The target is an ABM domain-containing protein from Streptomyces: MDEAHRFHLTVTASGRLVMQGWWESETTARRKFTSWVGEYGSMPGARITLTDEQQGSVLTTWPGEG

The starting binder is a nanobody (VHH) of 122 residues: QVQLQESGGGLVQAGGSLRLSCAASGSISSILFMGWYRQAPGKEREFVATITSSGRTNYADSVKGRFTISRDNAKNTVYLQMNSLKPEDTAVYYCAVLLPSPINPYILERYWGQGTQVTVSS

The predicted pose of the binder on its target:
Amino acid sequence: MDEAHRFHLTVTASGRLVMQGWWESETTARRKFTSWVGEYGSMPGARITLTDEQQGSVLTTWPGEG
Amino acid sequence: QVQLQESGGGLVQAGGSLRLSCAASGSISSILFMGWYRQAPGKEREFVATITSSGRTNYADSVKGRFTISRDNAKNTVYLQMNSLKPEDTAVYYCAVLLPSPINPYILERYWGQGTQVTVSS
Repeated sequence: MDEAHRFHLTVTASGRLVMQGWWESETTARRKFTSWVGEYGSMPGARITLTDEQQGSVLTTWPGEG
Repeated sequence: QVQLQESGGGLVQAGGSLRLSCAASGSISSILFMGWYRQAPGKEREFVATITSSGRTNYADSVKGRFTISRDNAKNTVYLQMNSLKPEDTAVYYCAVLLPSPINPYILERYWGQGTQVTVSS
């Protein structure tokens, strides 16, 4: 995975892909996560997921666990 | 950090209209979206409508065509225009906002108003 595609952000609505993007900076990707929750998170069935594809781990999701 | 003040509830006859308002104050510059939820006696709290800072709206199917959410960004106030009211719209209506935590901006927090009663009589 090259550095420009390390952090992956997806938005789905009821399982359908709405938007996605990749960033090399975690700080930038987390700002995009917050922005996309603001814009898309209130759609019915919305789910936004930020993944670190180098480590293979989910960093955060909307809706959150808590 | 964020204060919500709801107004506009009351008693109305079926077929009538009401307009709810919710003004947000305090640390409001980071509000992600605002919306309305409602809870009838003996039921779960349910989504009614949301509006984003860019003006994108979403509605529950049960209110589409009858309710309109709008926002005044300069006043950080959200409105819910409720037309063609039915007895089944009777509920406590809650304003809610979503914003990043001021302590940890990676945590998103939903804040609720105290609610305003809407009663629709037949």

Residues are numbered sequentially along each chain, without an antibody numbering scheme. The site on the target comprises helical residues Arg30, Arg31, Phe33, Thr34 and Val37 through Tyr40, a loop from Gly41 to Pro44, and Trp62 on a strand.

In the starting model, the binder's CDR1 rests Leu32 against target Thr34, and Phe33 against target Gly38, Gly41, Ser42 and Trp62. In CDR2, Thr52, Ser54 and Arg56 gather around target Glu39, while Thr50 and Asn58 hydrogen-bond to target Ser42. From CDR3, Leu98 and Leu108 meet target Trp62, and Tyr106 lies against target Arg30.

All structures and binding effects here are predicted by computation, and none has been measured. Every substitution is in the binder, and each mutant is compared with the parent sequence, meaning the best design up to that point.

## Mutant 1

What does p.Phe33Glu + p.Pro105His, spanning CDR1 and CDR3, do to the design?

The mutant is far inferior by the score and cannot be placed reliably on the target. In the parent sequence, binder Phe33 covers target Gly38, Gly41, Ser42 and Trp62, whereas Pro105 only grazes target Thr34. Replacing a well-surrounded ring with a carboxylate is plausibly costly, but the two substitutions cannot be separated here.

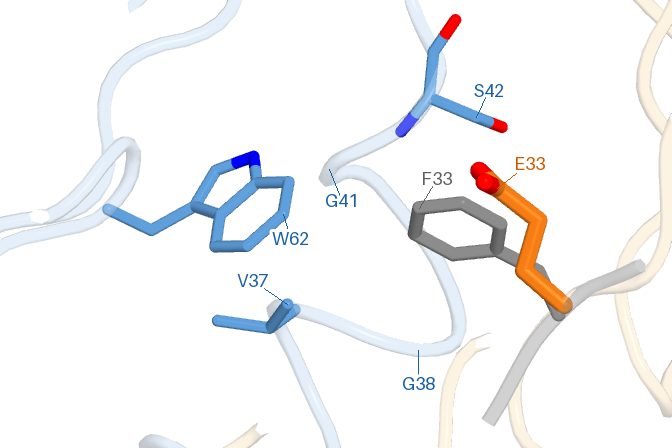
The p.Phe33Glu substitution, laid onto the parent's pose near target Val37, Gly38, Gly41, Ser42 and Trp62, with the old side chain gray, the new one orange and target residues blue. Here and below, any dashes link polar atoms that lie close in one sampled model; the description keeps to bonds found in a majority of the models.

## Mutant 2

How does the isomer swap p.Leu108Ile in CDR3 fare?

By the score, it is inferior. Binder Leu108 fits against target Val37 and Trp62, and isoleucine yields no dependable pose. The two are similarly hydrophobic, but isoleucine branches closer to the backbone, which suggests that shape matters at this spot.

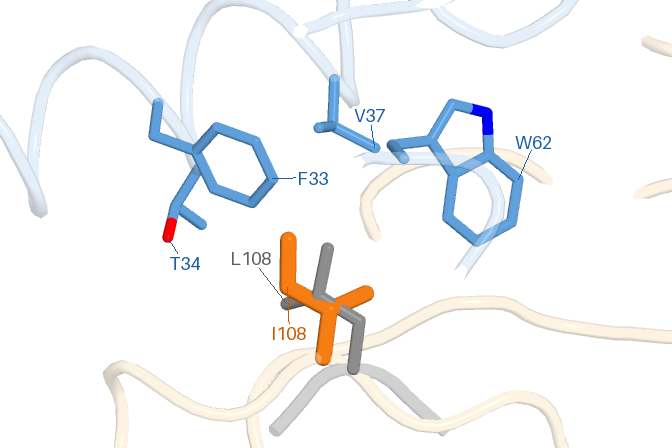
The p.Leu108Ile substitution beside target Phe33, Thr34, Val37 and Trp62.

## Mutant 3

What follows from p.Leu32Asn in CDR1?

The result is far inferior to the parent sequence. Binder Leu32 leans on target Thr34, and with asparagine the arrangement of the complex becomes uncertain. A polar amide probably makes a poor replacement for leucine's nonpolar surface against the helix.

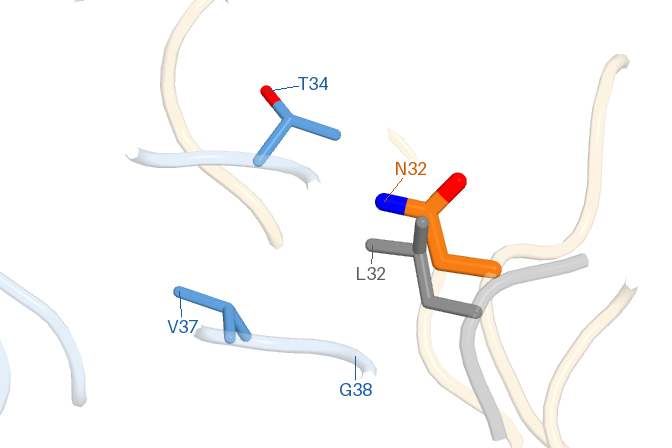
The p.Leu32Asn substitution with target Thr34, Val37 and Gly38.

## Mutant 4

How do two CDR3 substitutions, p.Pro105Asp + p.Arg110Phe, compare with the parent sequence?

Together they are superior by the score, and both are carried forward. Binder Asp105 skims target Thr34 just as proline does. At position 110, arginine hardly reaches target Trp62, but phenylalanine settles against it. This meeting of aromatic side chains is an appealing explanation, although neither substitution is tested alone.

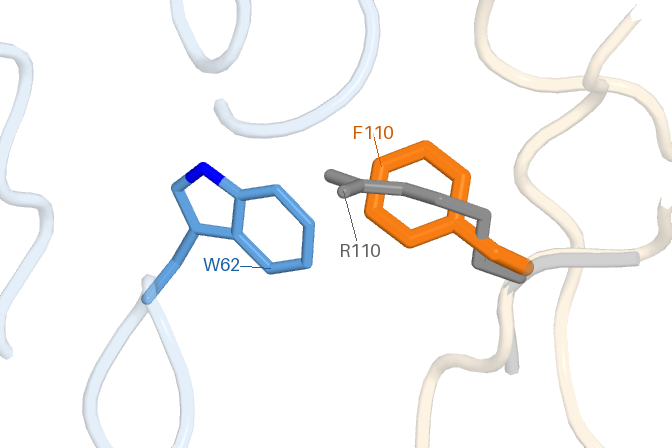
The p.Arg110Phe substitution next to target Trp62.

## Mutant 5

What is the effect of p.Phe33Gln + p.Tyr106Val, in CDR1 and CDR3?

The score marks this mutant as far inferior. The binder gives up two rings, Phe33 over target Gly38, Gly41, Ser42 and Trp62, and Tyr106 against target Arg30. No trustworthy pose emerges. Neither glutamine nor valine offers a broad, flat face, and either loss, or both, could be responsible.

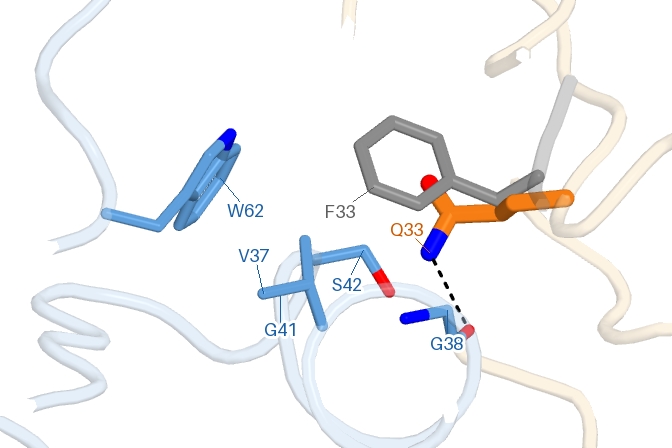
The p.Phe33Gln substitution among target Val37, Gly38, Gly41, Ser42 and Trp62.

## Mutant 6

What happens when p.Tyr106Phe removes a hydroxyl from CDR3?

The mutant is superior by the score and becomes the parent sequence. Binder Phe106 lies against target Arg30, as tyrosine does, and aromatic rings generally pair well with arginine's long chain and flat, charged tip. The hydroxyl appears dispensable, but the unchanged contact does not explain the gain.

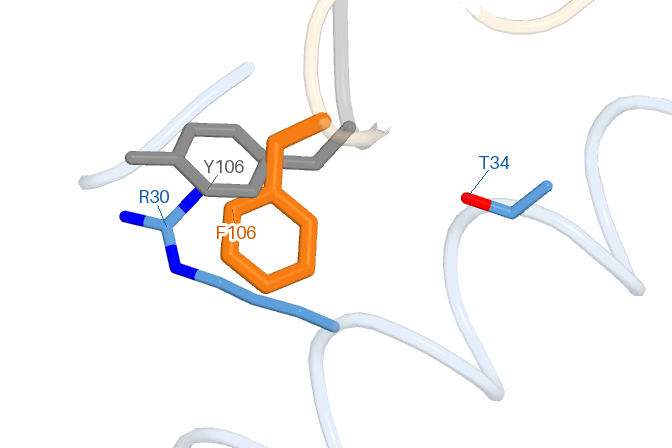
The p.Tyr106Phe substitution near target Arg30 and Thr34.

## Mutant 7

Where does p.Phe33Thr + p.Asn58Met, in CDR1 and CDR2, leave the design?

It ends up far inferior by the score, with no credible placement on the target. Threonine is much smaller than binder Phe33 and is unlikely to span target Gly38, Ser42 and Trp62. Methionine cannot reproduce the hydrogen bonds that binder Asn58 makes to target Ser42, including one to its backbone. The share of each substitution is unknown.

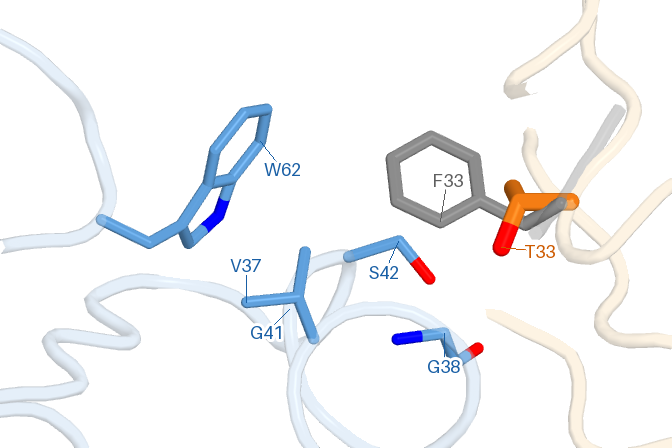
The p.Phe33Thr substitution, laid onto the parent's pose by target Val37, Gly38, Gly41, Ser42 and Trp62.

## Mutant 8

How does p.Phe33Met behave as a single substitution?

This mutant is far inferior to the parent sequence and has no reliable pose. Because it isolates binder position 33, it suggests that hydrophobicity alone is insufficient there. Target Gly38 and Gly41 lack side chains, leaving exposed backbone near Trp62 that a rigid ring probably covers better than a flexible chain.

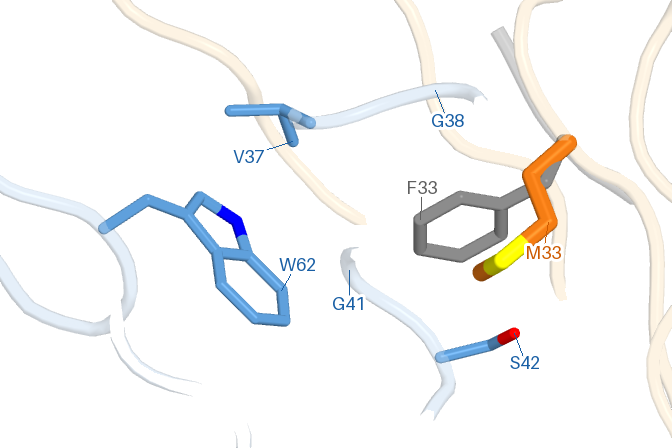
The p.Phe33Met substitution facing target Val37, Gly38, Gly41, Ser42 and Trp62.

## Mutant 9

What comes of putting a negative charge in CDR1 with p.Leu32Asp?

By the score, the outcome is far inferior. Binder Leu32's contact with target Thr34 gives way to a complex that cannot be modelled with confidence. Since neutral asparagine also fares badly, the loss of nonpolar bulk is a likelier common cause than charge itself.

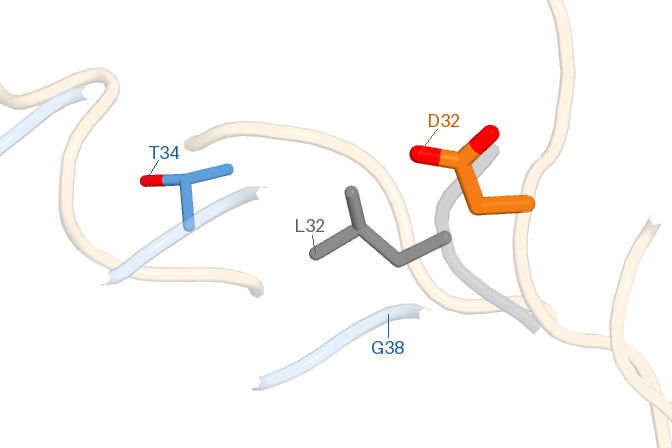
The p.Leu32Asp substitution, laid onto the parent's pose beside target Thr34 and Gly38.

## Mutant 10

What does p.Asn58Tyr do in CDR2?

It gives a superior design by the score, and this becomes the parent sequence. Binder Asn58 hydrogen-bonds to target Ser42 and touches Pro44. Tyrosine surrenders those bonds, but lies along target Ser42, Met43 and Pro44 and hydrogen-bonds to the backbone of Glu39. Broader coverage of the loop, with a new polar anchor, seems to outweigh both the lost bonds and a lost contact between binder Phe33 and target Gly41.

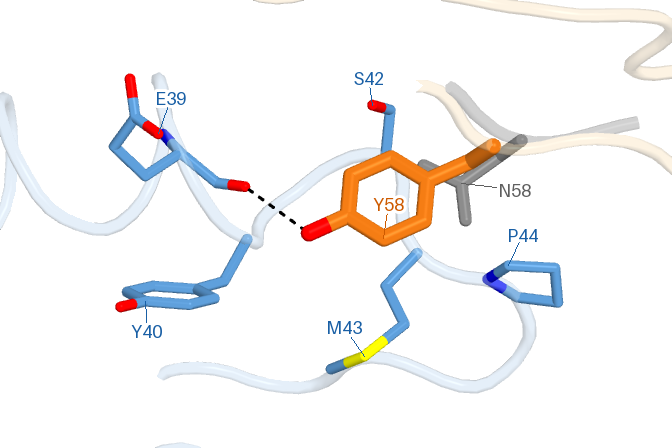
The p.Asn58Tyr substitution with target Glu39, Tyr40, Ser42, Met43 and Pro44.

## Mutant 11

How does the design respond to p.Leu108Asn in CDR3?

The mutant is inferior by the score. Binder Asn108 still touches target Trp62 but loses leucine's contact with Val37, and binder Phe33 also parts from Trp62. Taken with the isoleucine result, this suggests that leucine's particular nonpolar shape suits the space between Val37 and Trp62.

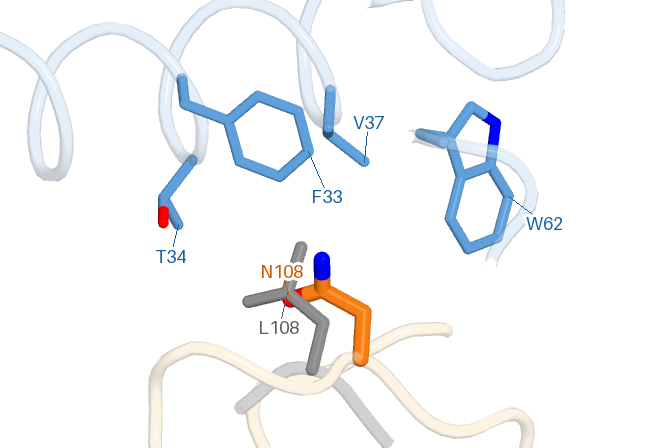
The p.Leu108Asn substitution near target Phe33, Thr34, Val37 and Trp62.

## Mutant 12

What is the result of p.Tyr59Arg in CDR2?

The score is about level, so the parent sequence stays. Tyrosine and arginine at binder position 59 both merely brush target Pro44. Although it neighbors Tyr58, this position seems too peripheral for the added charge to matter.

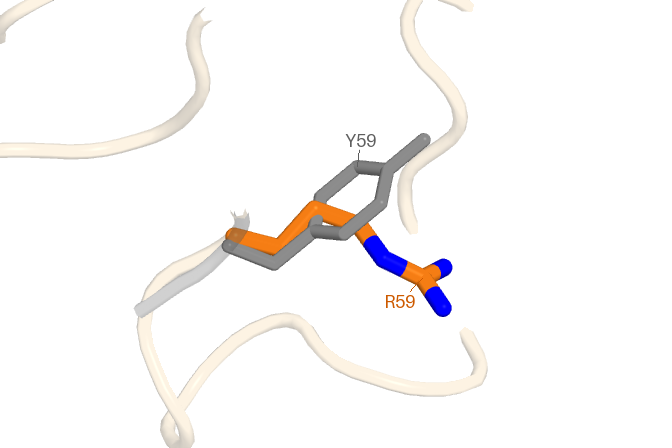
The p.Tyr59Arg substitution, with no target residue close enough to be drawn.

## Mutant 13

How does the CDR2 pair p.Thr50Gln + p.Tyr59Glu perform?

It is far inferior by the score, and its pose is unresolved. Binder Thr50 sits against target Ser42 and hydrogen-bonds to it, a close fit that the longer glutamine may disrupt. Binder Tyr59 has only a glancing contact with target Pro44. That makes position 50 the likelier cause, though an effect of Glu59 cannot be excluded.

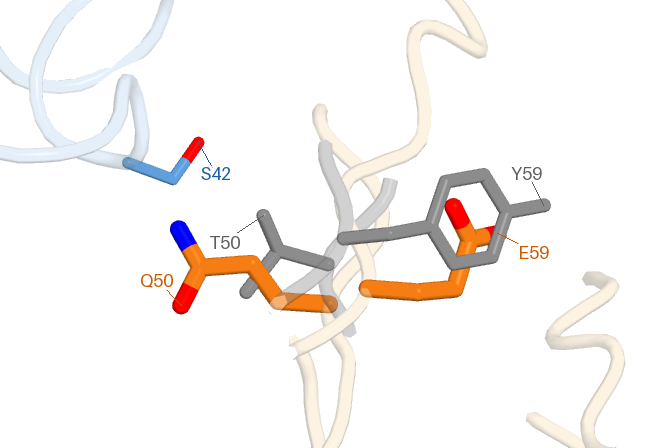
The p.Thr50Gln + p.Tyr59Glu substitutions, with target Ser42.

## Mutant 14

What does an aromatic ring in CDR3, through p.Asp105Tyr, bring?

The mutant is roughly equal to the parent sequence and is not retained. Binder Tyr105 rests against target Thr34, which aspartate only grazes, but binder Phe33 loses touch with target Trp62. The two changes may offset each other, or the added contact may simply be worth little.

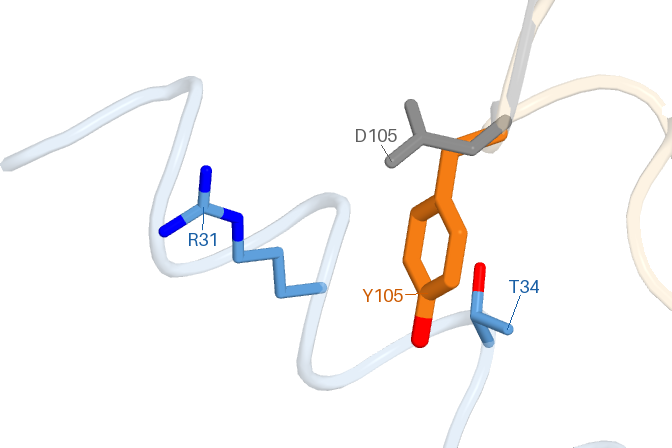
The p.Asp105Tyr substitution beside target Arg31 and Thr34.

## Mutant 15

What happens with p.Tyr59Arg + p.Glu109Ile, in CDR2 and CDR3?

The score hardly moves, and neither substitution is kept. Binder Arg59 stays at the fringe of target Pro44, and position 109 has no lasting target contact as either glutamate or isoleucine. Binder Phe47 gains a contact with Pro44, without apparent benefit.

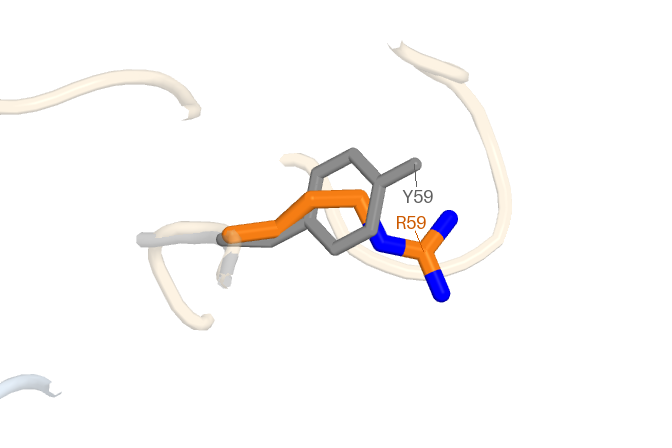
The p.Tyr59Arg substitution in this double mutant, with no target residue near enough to show.

## Mutant 16

How does p.Asp105Phe in CDR3 compare?

It is comparable by the score, leaving the parent sequence in place. Binder Phe105 lies against both target Arg31 and Thr34, where aspartate only skims Thr34. With aspartate, tyrosine and phenylalanine all faring alike, extra contact at this edge appears to add little.

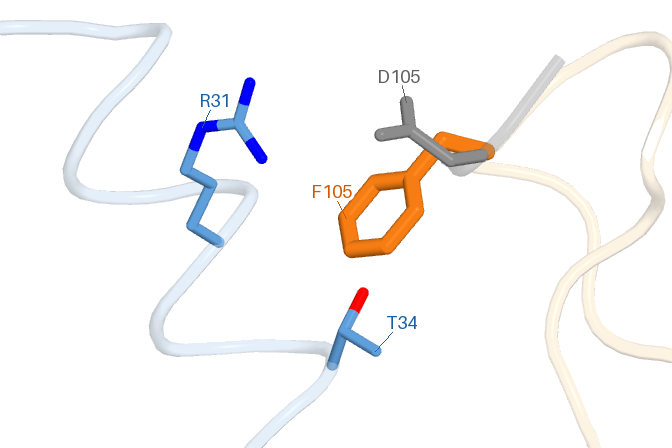
The p.Asp105Phe substitution beside target Arg31 and Thr34.

## Mutant 17

What is the outcome of p.Tyr59Arg + p.Ile103Tyr, in CDR2 and CDR3?

The score is essentially unchanged, and the pair is not carried forward. Binder Arg59 again only brushes target Pro44, while neither isoleucine nor tyrosine at position 103 engages the target consistently. Both positions seem to lie outside the working interface.

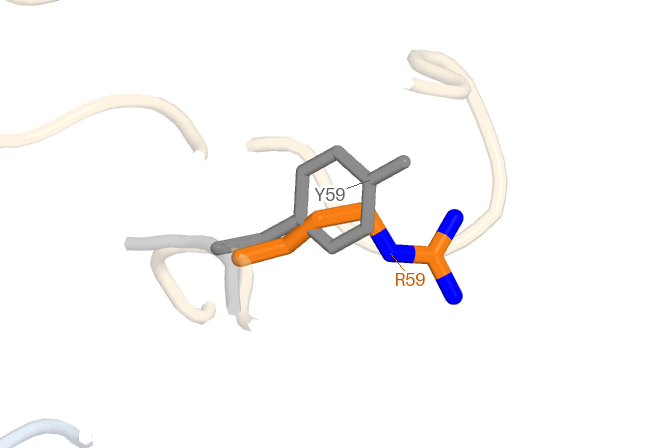
The p.Tyr59Arg substitution in this mutant, with no target residue within drawing range.

## The resulting design

The best design is mutant 10, which carries p.Asn58Tyr + p.Pro105Asp + p.Tyr106Phe + p.Arg110Phe. It is far superior to the starting nanobody by the score, and its predicted interface is moderately confident.

Its sequence is: QVQLQESGGGLVQAGGSLRLSCAASGSISSILFMGWYRQAPGKEREFVATITSSGRTYYADSVKGRFTISRDNAKNTVYLQMNSLKPEDTAVYYCAVLLPSPINDFILEFYWGQGTQVTVSS

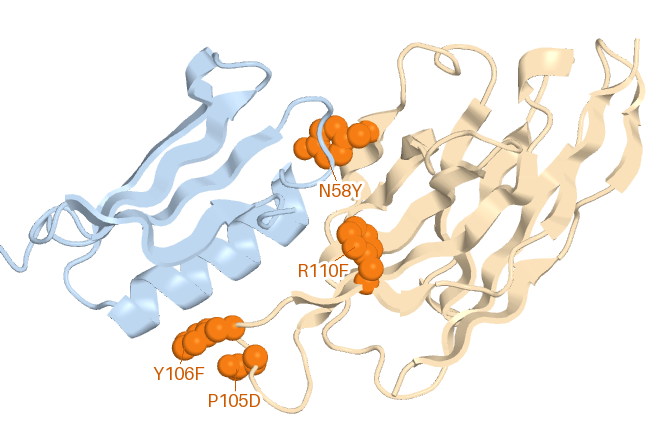
The final complex, with the target pale blue, the binder pale orange and the side chains that differ from the start as orange spheres.

## What this target wants

The predictions favor a nonpolar cluster around target Trp62 and the nearby helix. Binder Phe33 supplies a flat ring against target Gly38, Ser42 and Trp62, while binder Leu32 covers Thr34 and Gly38, and Leu108 bridges Val37 and Trp62. Binder Leu98 and Phe110 also meet Trp62, although the first is never varied and the second arrives only alongside Asp105. Against target Arg30, phenylalanine is preferred to tyrosine at binder position 106.

Around target Glu39 and the following loop, the models favor binder Tyr58, which combines a broad ring with a hydrogen bond to the target backbone. Binder Thr50 keeps its bond to target Ser42. Binder Thr52, Ser54 and Arg56, none of them varied, give Glu39 a close contact, a hydrogen bond and a salt bridge, respectively.

The predictions argue against losing the ring at binder position 33, placing small polar residues at 32, or exchanging Leu108 even for its isomer. Lengthening Thr50 is suspect, on the evidence of one double mutant. Arginine at 59, rings at 103 or 105, and isoleucine at 109 appear tolerated, but offer no clear gain in predicted binding.